# Mutating a nanobody against a DUF2442 domain protein

The target was a DUF2442 domain-containing protein from Pseudomonadota: MFPDVIAVETLPDYCLLLTFANNEQKRFDMKPYLHATVFQPLKDPNIFNRAHVDYGTVAWSDDIDIAPETLYSLSV

The starting binder was a nanobody (VHH): QVQLVESGGALVQPGGSLRLSCAASGFTSPLRYMRWYRQAPGKEREWVAGMDSVFDFISYEDSVKGRFTISRDDARNTVYLQMNSLKPEDTAVYYCNVYRRRDYWGQGTQVTVSS

Predicted complex (target, then binder):
Amino acid sequence: MFPDVIAVETLPDYCLLLTFANNEQKRFDMKPYLHATVFQPLKDPNIFNRAHVDYGTVAWSDDIDIAPETLYSLSV
Amino acid sequence: QVQLVESGGALVQPGGSLRLSCAASGFTSPLRYMRWYRQAPGKEREWVAGMDSVFDFISYEDSVKGRFTISRDDARNTVYLQMNSLKPEDTAVYYCNVYRRRDYWGQGTQVTVSS
């Protein structure tokens, strides 16, 4: 069982500061994944900085999001 | 138009193995994260395993770790659950799930583990 994301803040160098429903705060480094086709638009900082919470996870658009299990498990 | 079809459920003895399949169709972009859930009689549906192929991330519920393996065939848009060392408490209807702004569910496939 994985907690929902309830807040996101963008940090320098393609990082996210995530707050989860269990009150944990964790960092997620997006850099290793920017080569994936779905995430290539995020290389533009104006697009990356549009990160927002949507349905318990982080989304940038209708087609660009990350599952909450992935965010929780791979964040530090 | 979205369709998830599970298959592979059967009656098997304790200690046995089964491989479940979930074929997905009707999605407009490649699936990135797929999940297996199960529901035993009189119980809430519970998460079993999940796979995020973009991040090469796989996770399991504690009671199935080491016994179940989730995998995927991108060419067939199909996710699998290999279940080994099955126990009577694994008896349930197994559901495939995809989350894409909402949950999409298959019809389920019955797994029964009994002697």
């Amino acid at each position: 069982m994985f907690p929902d994301v309830i807040a996101v803040e963008t940090l320098p160098d393609y990082c996210l500061l995530l707050t989860f429903a269990n009150n944990e705060q964790k960092r997620f480094d997006m850099k290793p994944y920017l080569h994936a086709t779905v995430f290539q638009p995020l290389k533009d900082p104006n697009i990356f900085n549009r990160a927002h919470v949507d349905y318990g996870t982080v989304a940038w658009s209708d087609d660009i999001d990350i599952a909450p299990e992935t965010l929780y498990s791979l964040s530090v | 138009q979205v369709q998830l079809v599970e298959s592979g459920g059967a009656l098997v003895q304790p200690g046995g193995s089964l491989r479940l399949s979930c074929a997905a169709s009707g999605f407009t972009s490649p699936l990135r994260y797929m999940r297996w859930y199960r529901q035993a009689p009189g119980k809430e549906r519970e998460w079993v395993a999940g796979m995020d192929s973009v991040f090469d991330f796989i996770s399991y519920e504690d009671s199935v770790k080491g016994r179940f393996t989730i995998s995927r065939d991108d060419a067939r848009n199909t996710v699998y659950l290999q279940m080994n060392s099955l126990k009577p408490e694994d008896t349930a209807v197994y559901y495939c799930n995809v989350y894409r702004r909402r949950d999409y569910w298959g019809q389920g496939t019955q797994v029964t583990v009994s002697s």

Binding was never measured; every structure and outcome here is a computed prediction. Residues are numbered sequentially along each chain, not by an antibody scheme.

## The site

The target offered a hydrophobic patch around Y33, V38, F39 and L74, an acidic loop bearing D62, D63 and D65, and a helix presenting E69, T70 and S73. Target Y55 and T57 lay in strands.

In the starting model, the binder's CDR1 formed salt bridges from R32 to target D65 and from R35 to target E69. CDR2 covered the hydrophobic patch and helix, while CDR3 met target Y55 and several aspartates. Each variant was built from the best design so far, the incumbent, and compared with it.

## Y99L and R101H

With Y99L and R101H in CDR3, the variant ranked higher than the start and became the incumbent. Leucine kept the tyrosine's contact with target Y55 and also reached T57. Histidine traded the arginine's salt bridges with target D54 and D62 for hydrogen bonds to D54 and the D62 backbone. Binder R100 gained a salt bridge to target D65, perhaps offsetting that trade. Neither mutation could be credited alone.

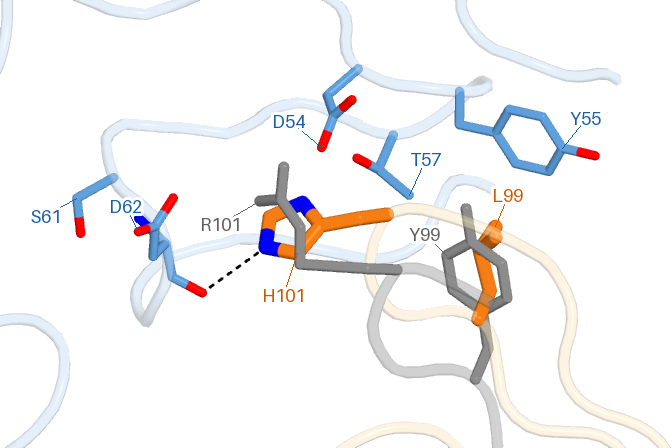
Y99L and R101H near target D54, Y55, T57 and D62, with old side chains gray, new ones orange and target residues blue. Only one of the repeated predictions is pictured each time, with dashes for its possible hydrogen bonds; the text goes by what most predictions agree on, which may be fewer bonds.

## L99W and R102G

Predicted affinity decreased sharply with L99W and R102G, so the incumbent stayed. Tryptophan left target Y55 and lay against T57, D65 and P68, while binder position 102 only grazed target Y55 before and after. The salt bridge from binder R100 to target D65 disappeared, as did the hydrogen bond from binder H101 to target D54. The bulky indole may have disturbed CDR3.

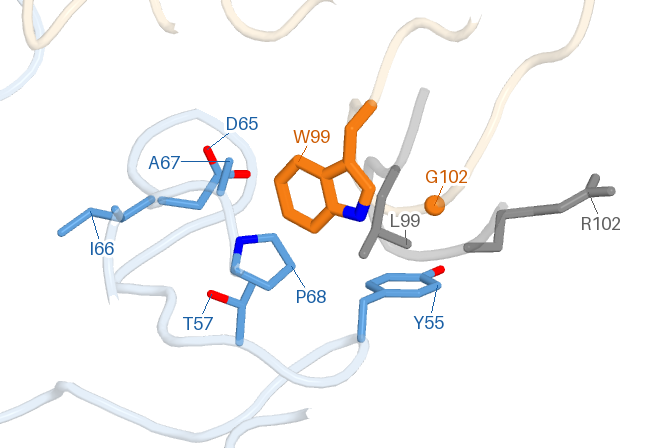
L99W and R102G beside target Y55, T57, D65 and P68.

## R35E and R100H

The variant carrying R35E and R100H ranked far lower and was dropped. Binder R35 and R100 had formed salt bridges with target E69 and D65, respectively. The mutant could not be placed reliably, so its contacts were unknown, but removing positive charges and adding a negative one probably suited this acidic surface poorly.

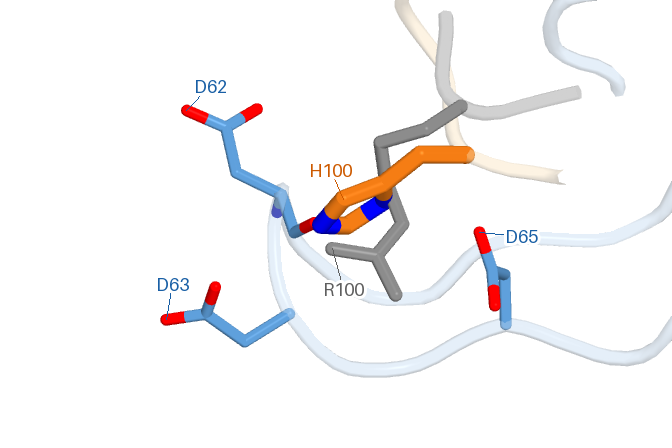
R100H with target D62, D63 and D65.

## F57L and R102Y

Together, F57L and R102Y ranked lower and were not kept. In CDR2, phenylalanine had covered target E69, T70 and S73, whereas leucine touched T70 and L74. The new tyrosine settled against target Y55, but binder L99 lost target Y55 and T57, suggesting that one CDR3 contact came at the expense of others.

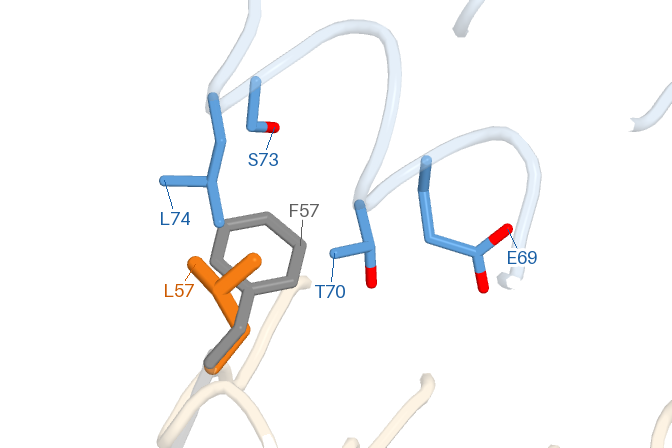
F57L beside target E69, T70, S73 and L74.

## D52N and H101N

D52N with H101N brought a large decrease in predicted affinity, and the incumbent held. Binder D52 had hydrogen-bonded to target T70, and binder H101 to target D54 and the D62 backbone. Asparagine can hydrogen-bond too, but lacks aspartate's charge and histidine's ring. No dependable binding geometry emerged to show which difference mattered.

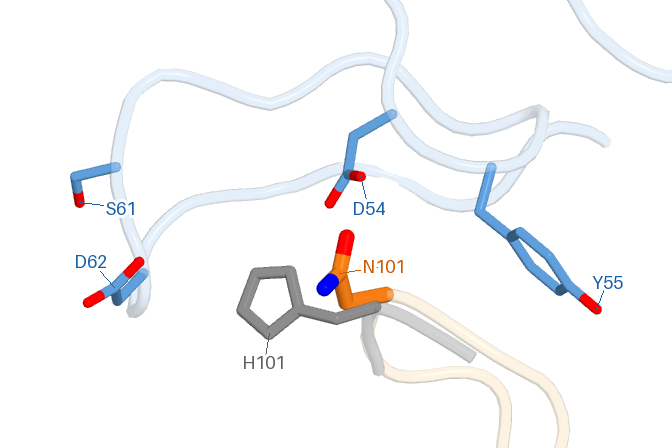
H101N laid onto the earlier design's pose, near target D54, Y55 and D62.

## Y33K and H101L

Combining Y33K and H101L gave a variant that ranked far lower and was discarded. Binder Y33, in CDR1, had rested against target A67 and E69. Lysine removed its flat ring, and leucine could not supply the histidine's side-chain hydrogen bonds. Either loss might have contributed, but the modelled complex was too uncertain to say.

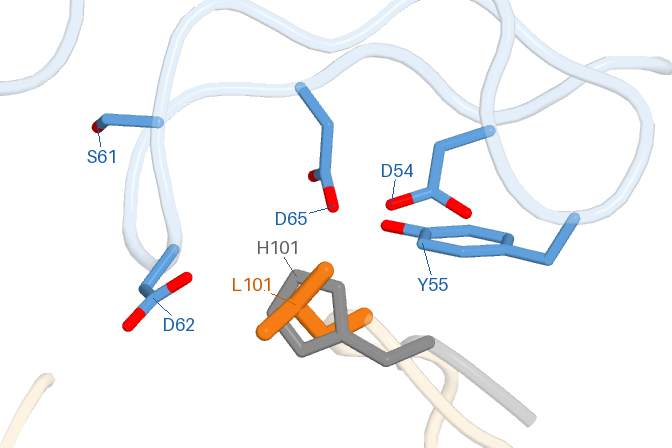
H101L among target D54, Y55, D62 and D65.

## M34I and R102G

Predicted affinity decreased greatly with M34I and R102G, leaving the incumbent in place. Neither residue at binder position 34 touched the target consistently, and position 102 still only brushed target Y55, so direct contacts did not explain the result. Elsewhere, binder L99, R100 and H101 lost interactions with target T57, D65 and D62, respectively, possibly through altered loop shape.

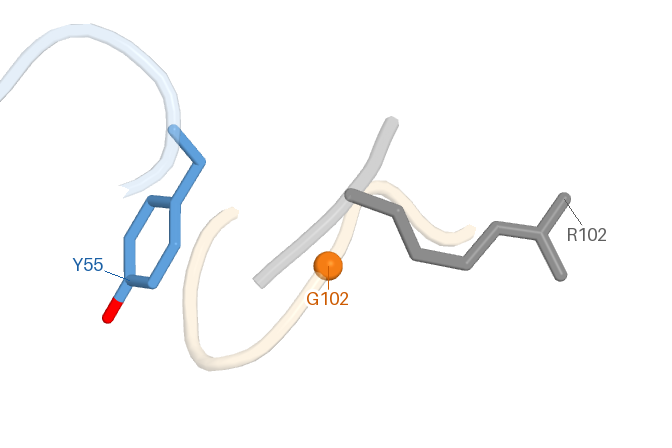
R102G next to target Y55.

## F55L and S59Y

With F55L and S59Y in CDR2, the variant ranked far higher and became the incumbent. Phenylalanine had contacted target F28, Y33, F39, I66, T70 and L74; leucine retained only Y33 and F39. Serine had touched target F2, whereas tyrosine lay along target E69, T70 and S73 and hydrogen-bonded to T70.

The nanobody also shifted. Binder Y33 moved from target E69 toward D65 and I66, bonding to the D65 backbone, and binder F57 gave up target E69 and T70. A smaller residue at 55 may have let the new tyrosine settle on the helix, although the mutations were not tested separately.

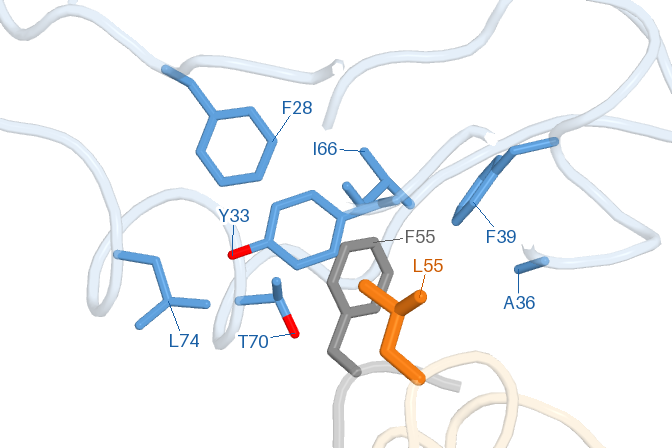
F55L amid target F28, Y33, F39, I66, T70 and L74.

## H101R and R102G

Predicted affinity increased with H101R and R102G, and both were carried forward. In the shifted complex, histidine had touched only target D62. The restored arginine kept that contact, hydrogen-bonded to the D62 backbone and reached target Y55, plausibly through its greater length. Position 102 remained marginal. R102G had also appeared in two much poorer variants, so glycine was no guarantee of improvement.

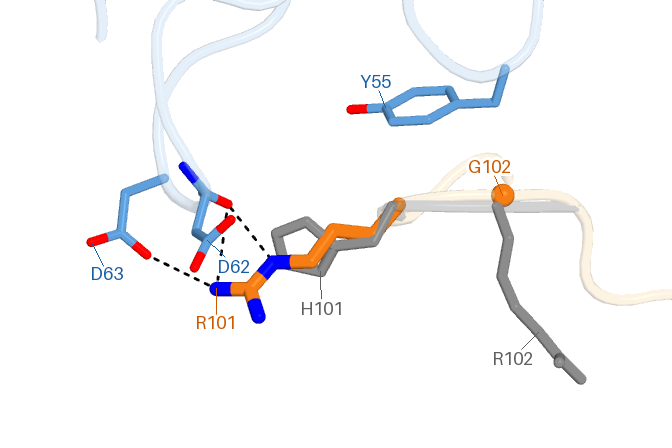
H101R and R102G near target Y55, D62 and D63.

## G50L and G102R

The G50L and G102R variant ranked far lower and was set aside. In CDR2, leucine pressed against target E69, which glycine had scarcely reached, while arginine at 102 found no lasting partner. Binder Y59 lost its contact with target E69 and its hydrogen bond to T70, and binder D52 lost target A67. Added bulk at 50 may have crowded these neighbours.

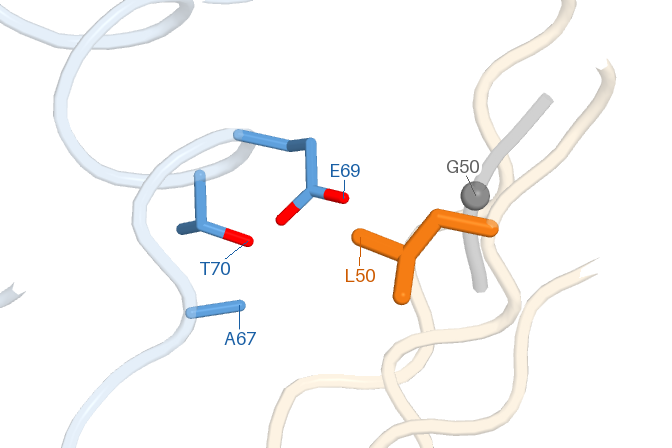
G50L beside target A67, E69 and T70.

## Y59S and D103K

Y59S and D103K decreased predicted affinity steeply, and neither was retained. Serine only skimmed target E69, giving up the tyrosine's coverage of the helix and its hydrogen bond to T70. Lysine touched target Y55, where the aspartate had made no regular contact. This fitted an important role for binder Y59, though the charge reversal in CDR3 could also have hurt.

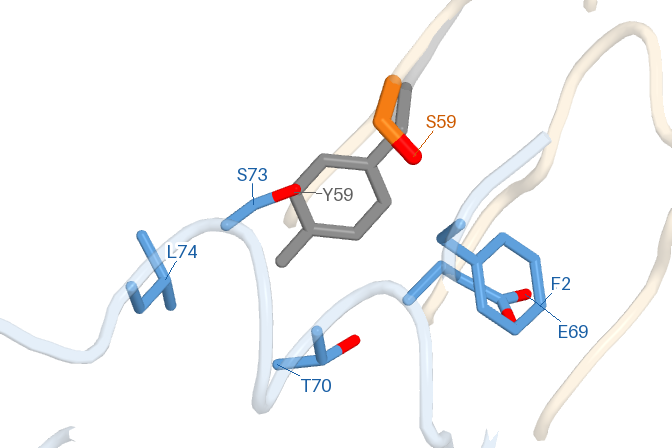
Y59S with target F2, E69, T70 and S73.

## Y33M and F57A

With Y33M and F57A, the design ranked far below the incumbent, which stayed. Methionine touched target A67 and E69 but lacked the tyrosine's contacts with D65 and I66, including the backbone hydrogen bond. Alanine lost the phenylalanine's contacts with target Y33 and L74. Removing both rings probably left the surfaces less closely fitted.

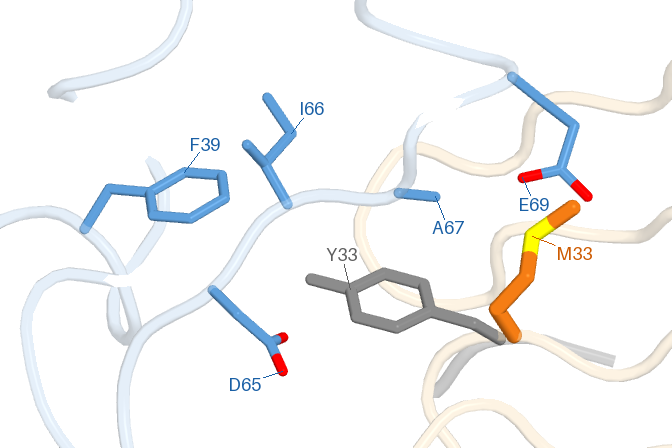
Y33M near target D65, I66, A67 and E69.

## V54L and G102I

A large decrease in predicted affinity followed V54L and G102I, so both were dropped. In CDR2, valine had touched target V38 and F39, but leucine met only V38. Isoleucine lost the glycine's faint contact with target Y55. Valine's compact shape may have fitted better, or CDR3 may have lost useful flexibility; the small contact changes did not explain so large a decrease.

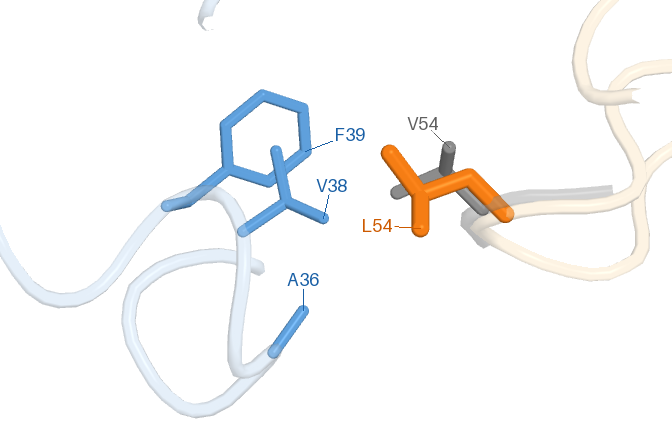
V54L beside target A36, V38 and F39.

## R35H and D52T

The pair R35H and D52T ranked far lower and was rejected. Binder R35 had formed a salt bridge with target E69, while binder D52 touched target A67 and hydrogen-bonded to T70. The variant had no trustworthy placement. Histidine, shorter and mostly neutral, was probably a poor substitute for arginine, and threonine may have missed the aspartate's bonding geometry.

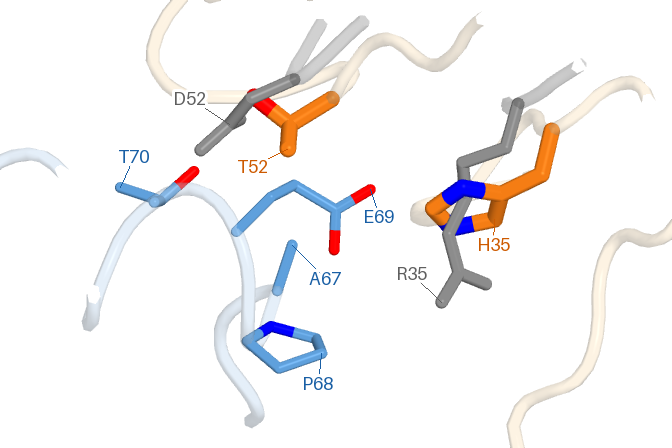
R35H and D52T with target A67, E69 and T70.

## F57Y and L99Y

F57Y and L99Y decreased predicted affinity markedly, and the incumbent remained. Tyrosine at binder position 57 kept the contacts with target Y33 and L74. At 99, tyrosine kept target Y55, exchanged P68 for T57 and added a hydrogen bond to the D54 backbone. These contacts did not explain the decrease, although the cost of partly burying hydroxyl groups was one possibility.

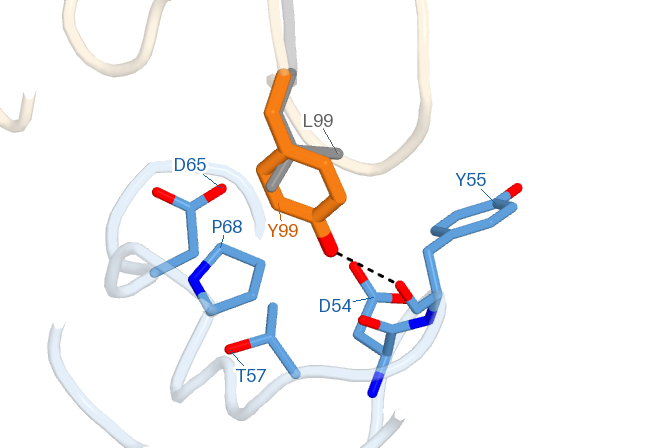
L99Y among target D54, Y55, T57 and P68.

## Y33F and L55T

The variant with Y33F and L55T ranked far lower and was not carried forward. Lacking the hydroxyl, phenylalanine lost the hydrogen bond to the target D65 backbone and touched only A67 and E69. Threonine kept target Y33 but lost F39, and binder V54 lost target V38. Both the missing bond and thinner hydrophobic coverage were plausible causes.

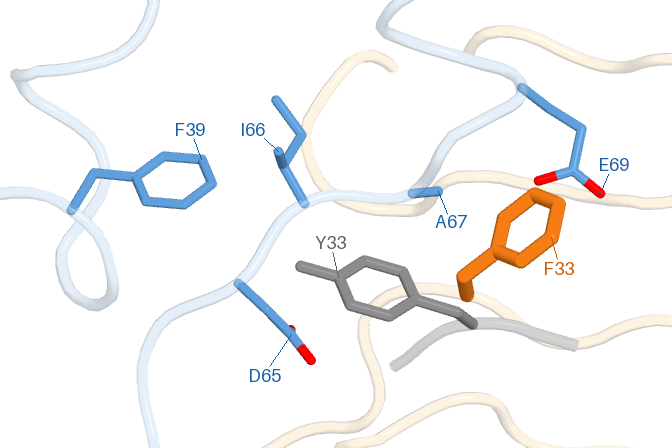
Y33F beside target D65, I66, A67 and E69.

## L55K and R101G

Predicted affinity decreased heavily with L55K and R101G, and the incumbent stood. Lysine put a charge where leucine had met target Y33 and F39, while glycine removed the side chain that had reached target Y55 and D62. Either could have been costly, but the binding arrangement was too uncertain to interpret.

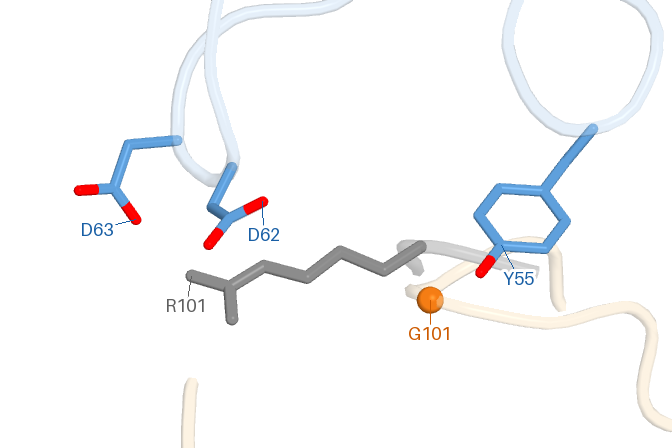
R101G near target Y55, D62 and D63.

## The resulting design

The best design overall came from the H101R and R102G variant: QVQLVESGGALVQPGGSLRLSCAASGFTSPLRYMRWYRQAPGKEREWVAGMDSVLDFIYYEDSVKGRFTISRDDARNTVYLQMNSLKPEDTAVYYCNVLRRGDYWGQGTQVTVSS

It differed from the start by F55L, S59Y, Y99L and R102G, position 101 having returned to arginine. It ranked far higher than the start, and its interface was predicted with confidence.

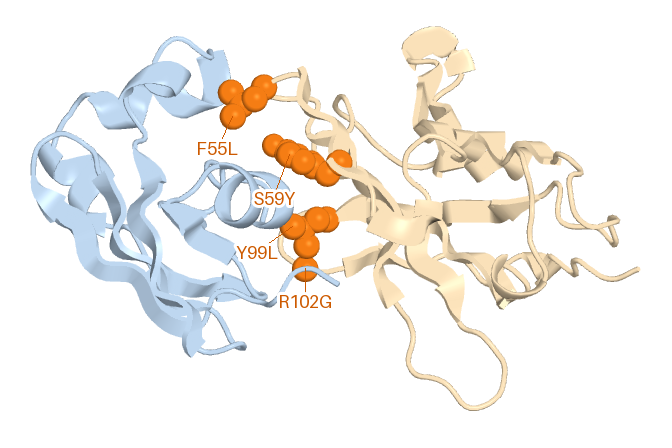
The final complex, with the target pale blue, the binder pale orange and side chains that differ from the start as orange spheres.

## What this target wants from a binder

Because mutations came in pairs, preferences at single positions remained inferences. Along the target's E69–S73 stretch, the predictions favored binder R35 for a salt bridge, D52 for a hydrogen bond and Y59 for both a ring and a hydroxyl, with framework W47 also bonding to target E69. At the acidic loop, they favored binder Y33 and R101, which, like R32, hydrogen-bonded to the target backbone.

Over the hydrophobic patch, they favored nonpolar binder residues: compact V54, medium-sized L55 and aromatic F57. Leucine also suited binder position 99, against target Y55 and P68.

The predictions disfavored variants that added bulk at binder positions 50, 54 or 99, put a polar or charged residue at 55, or replaced Y33, R35, D52, F57 or Y59.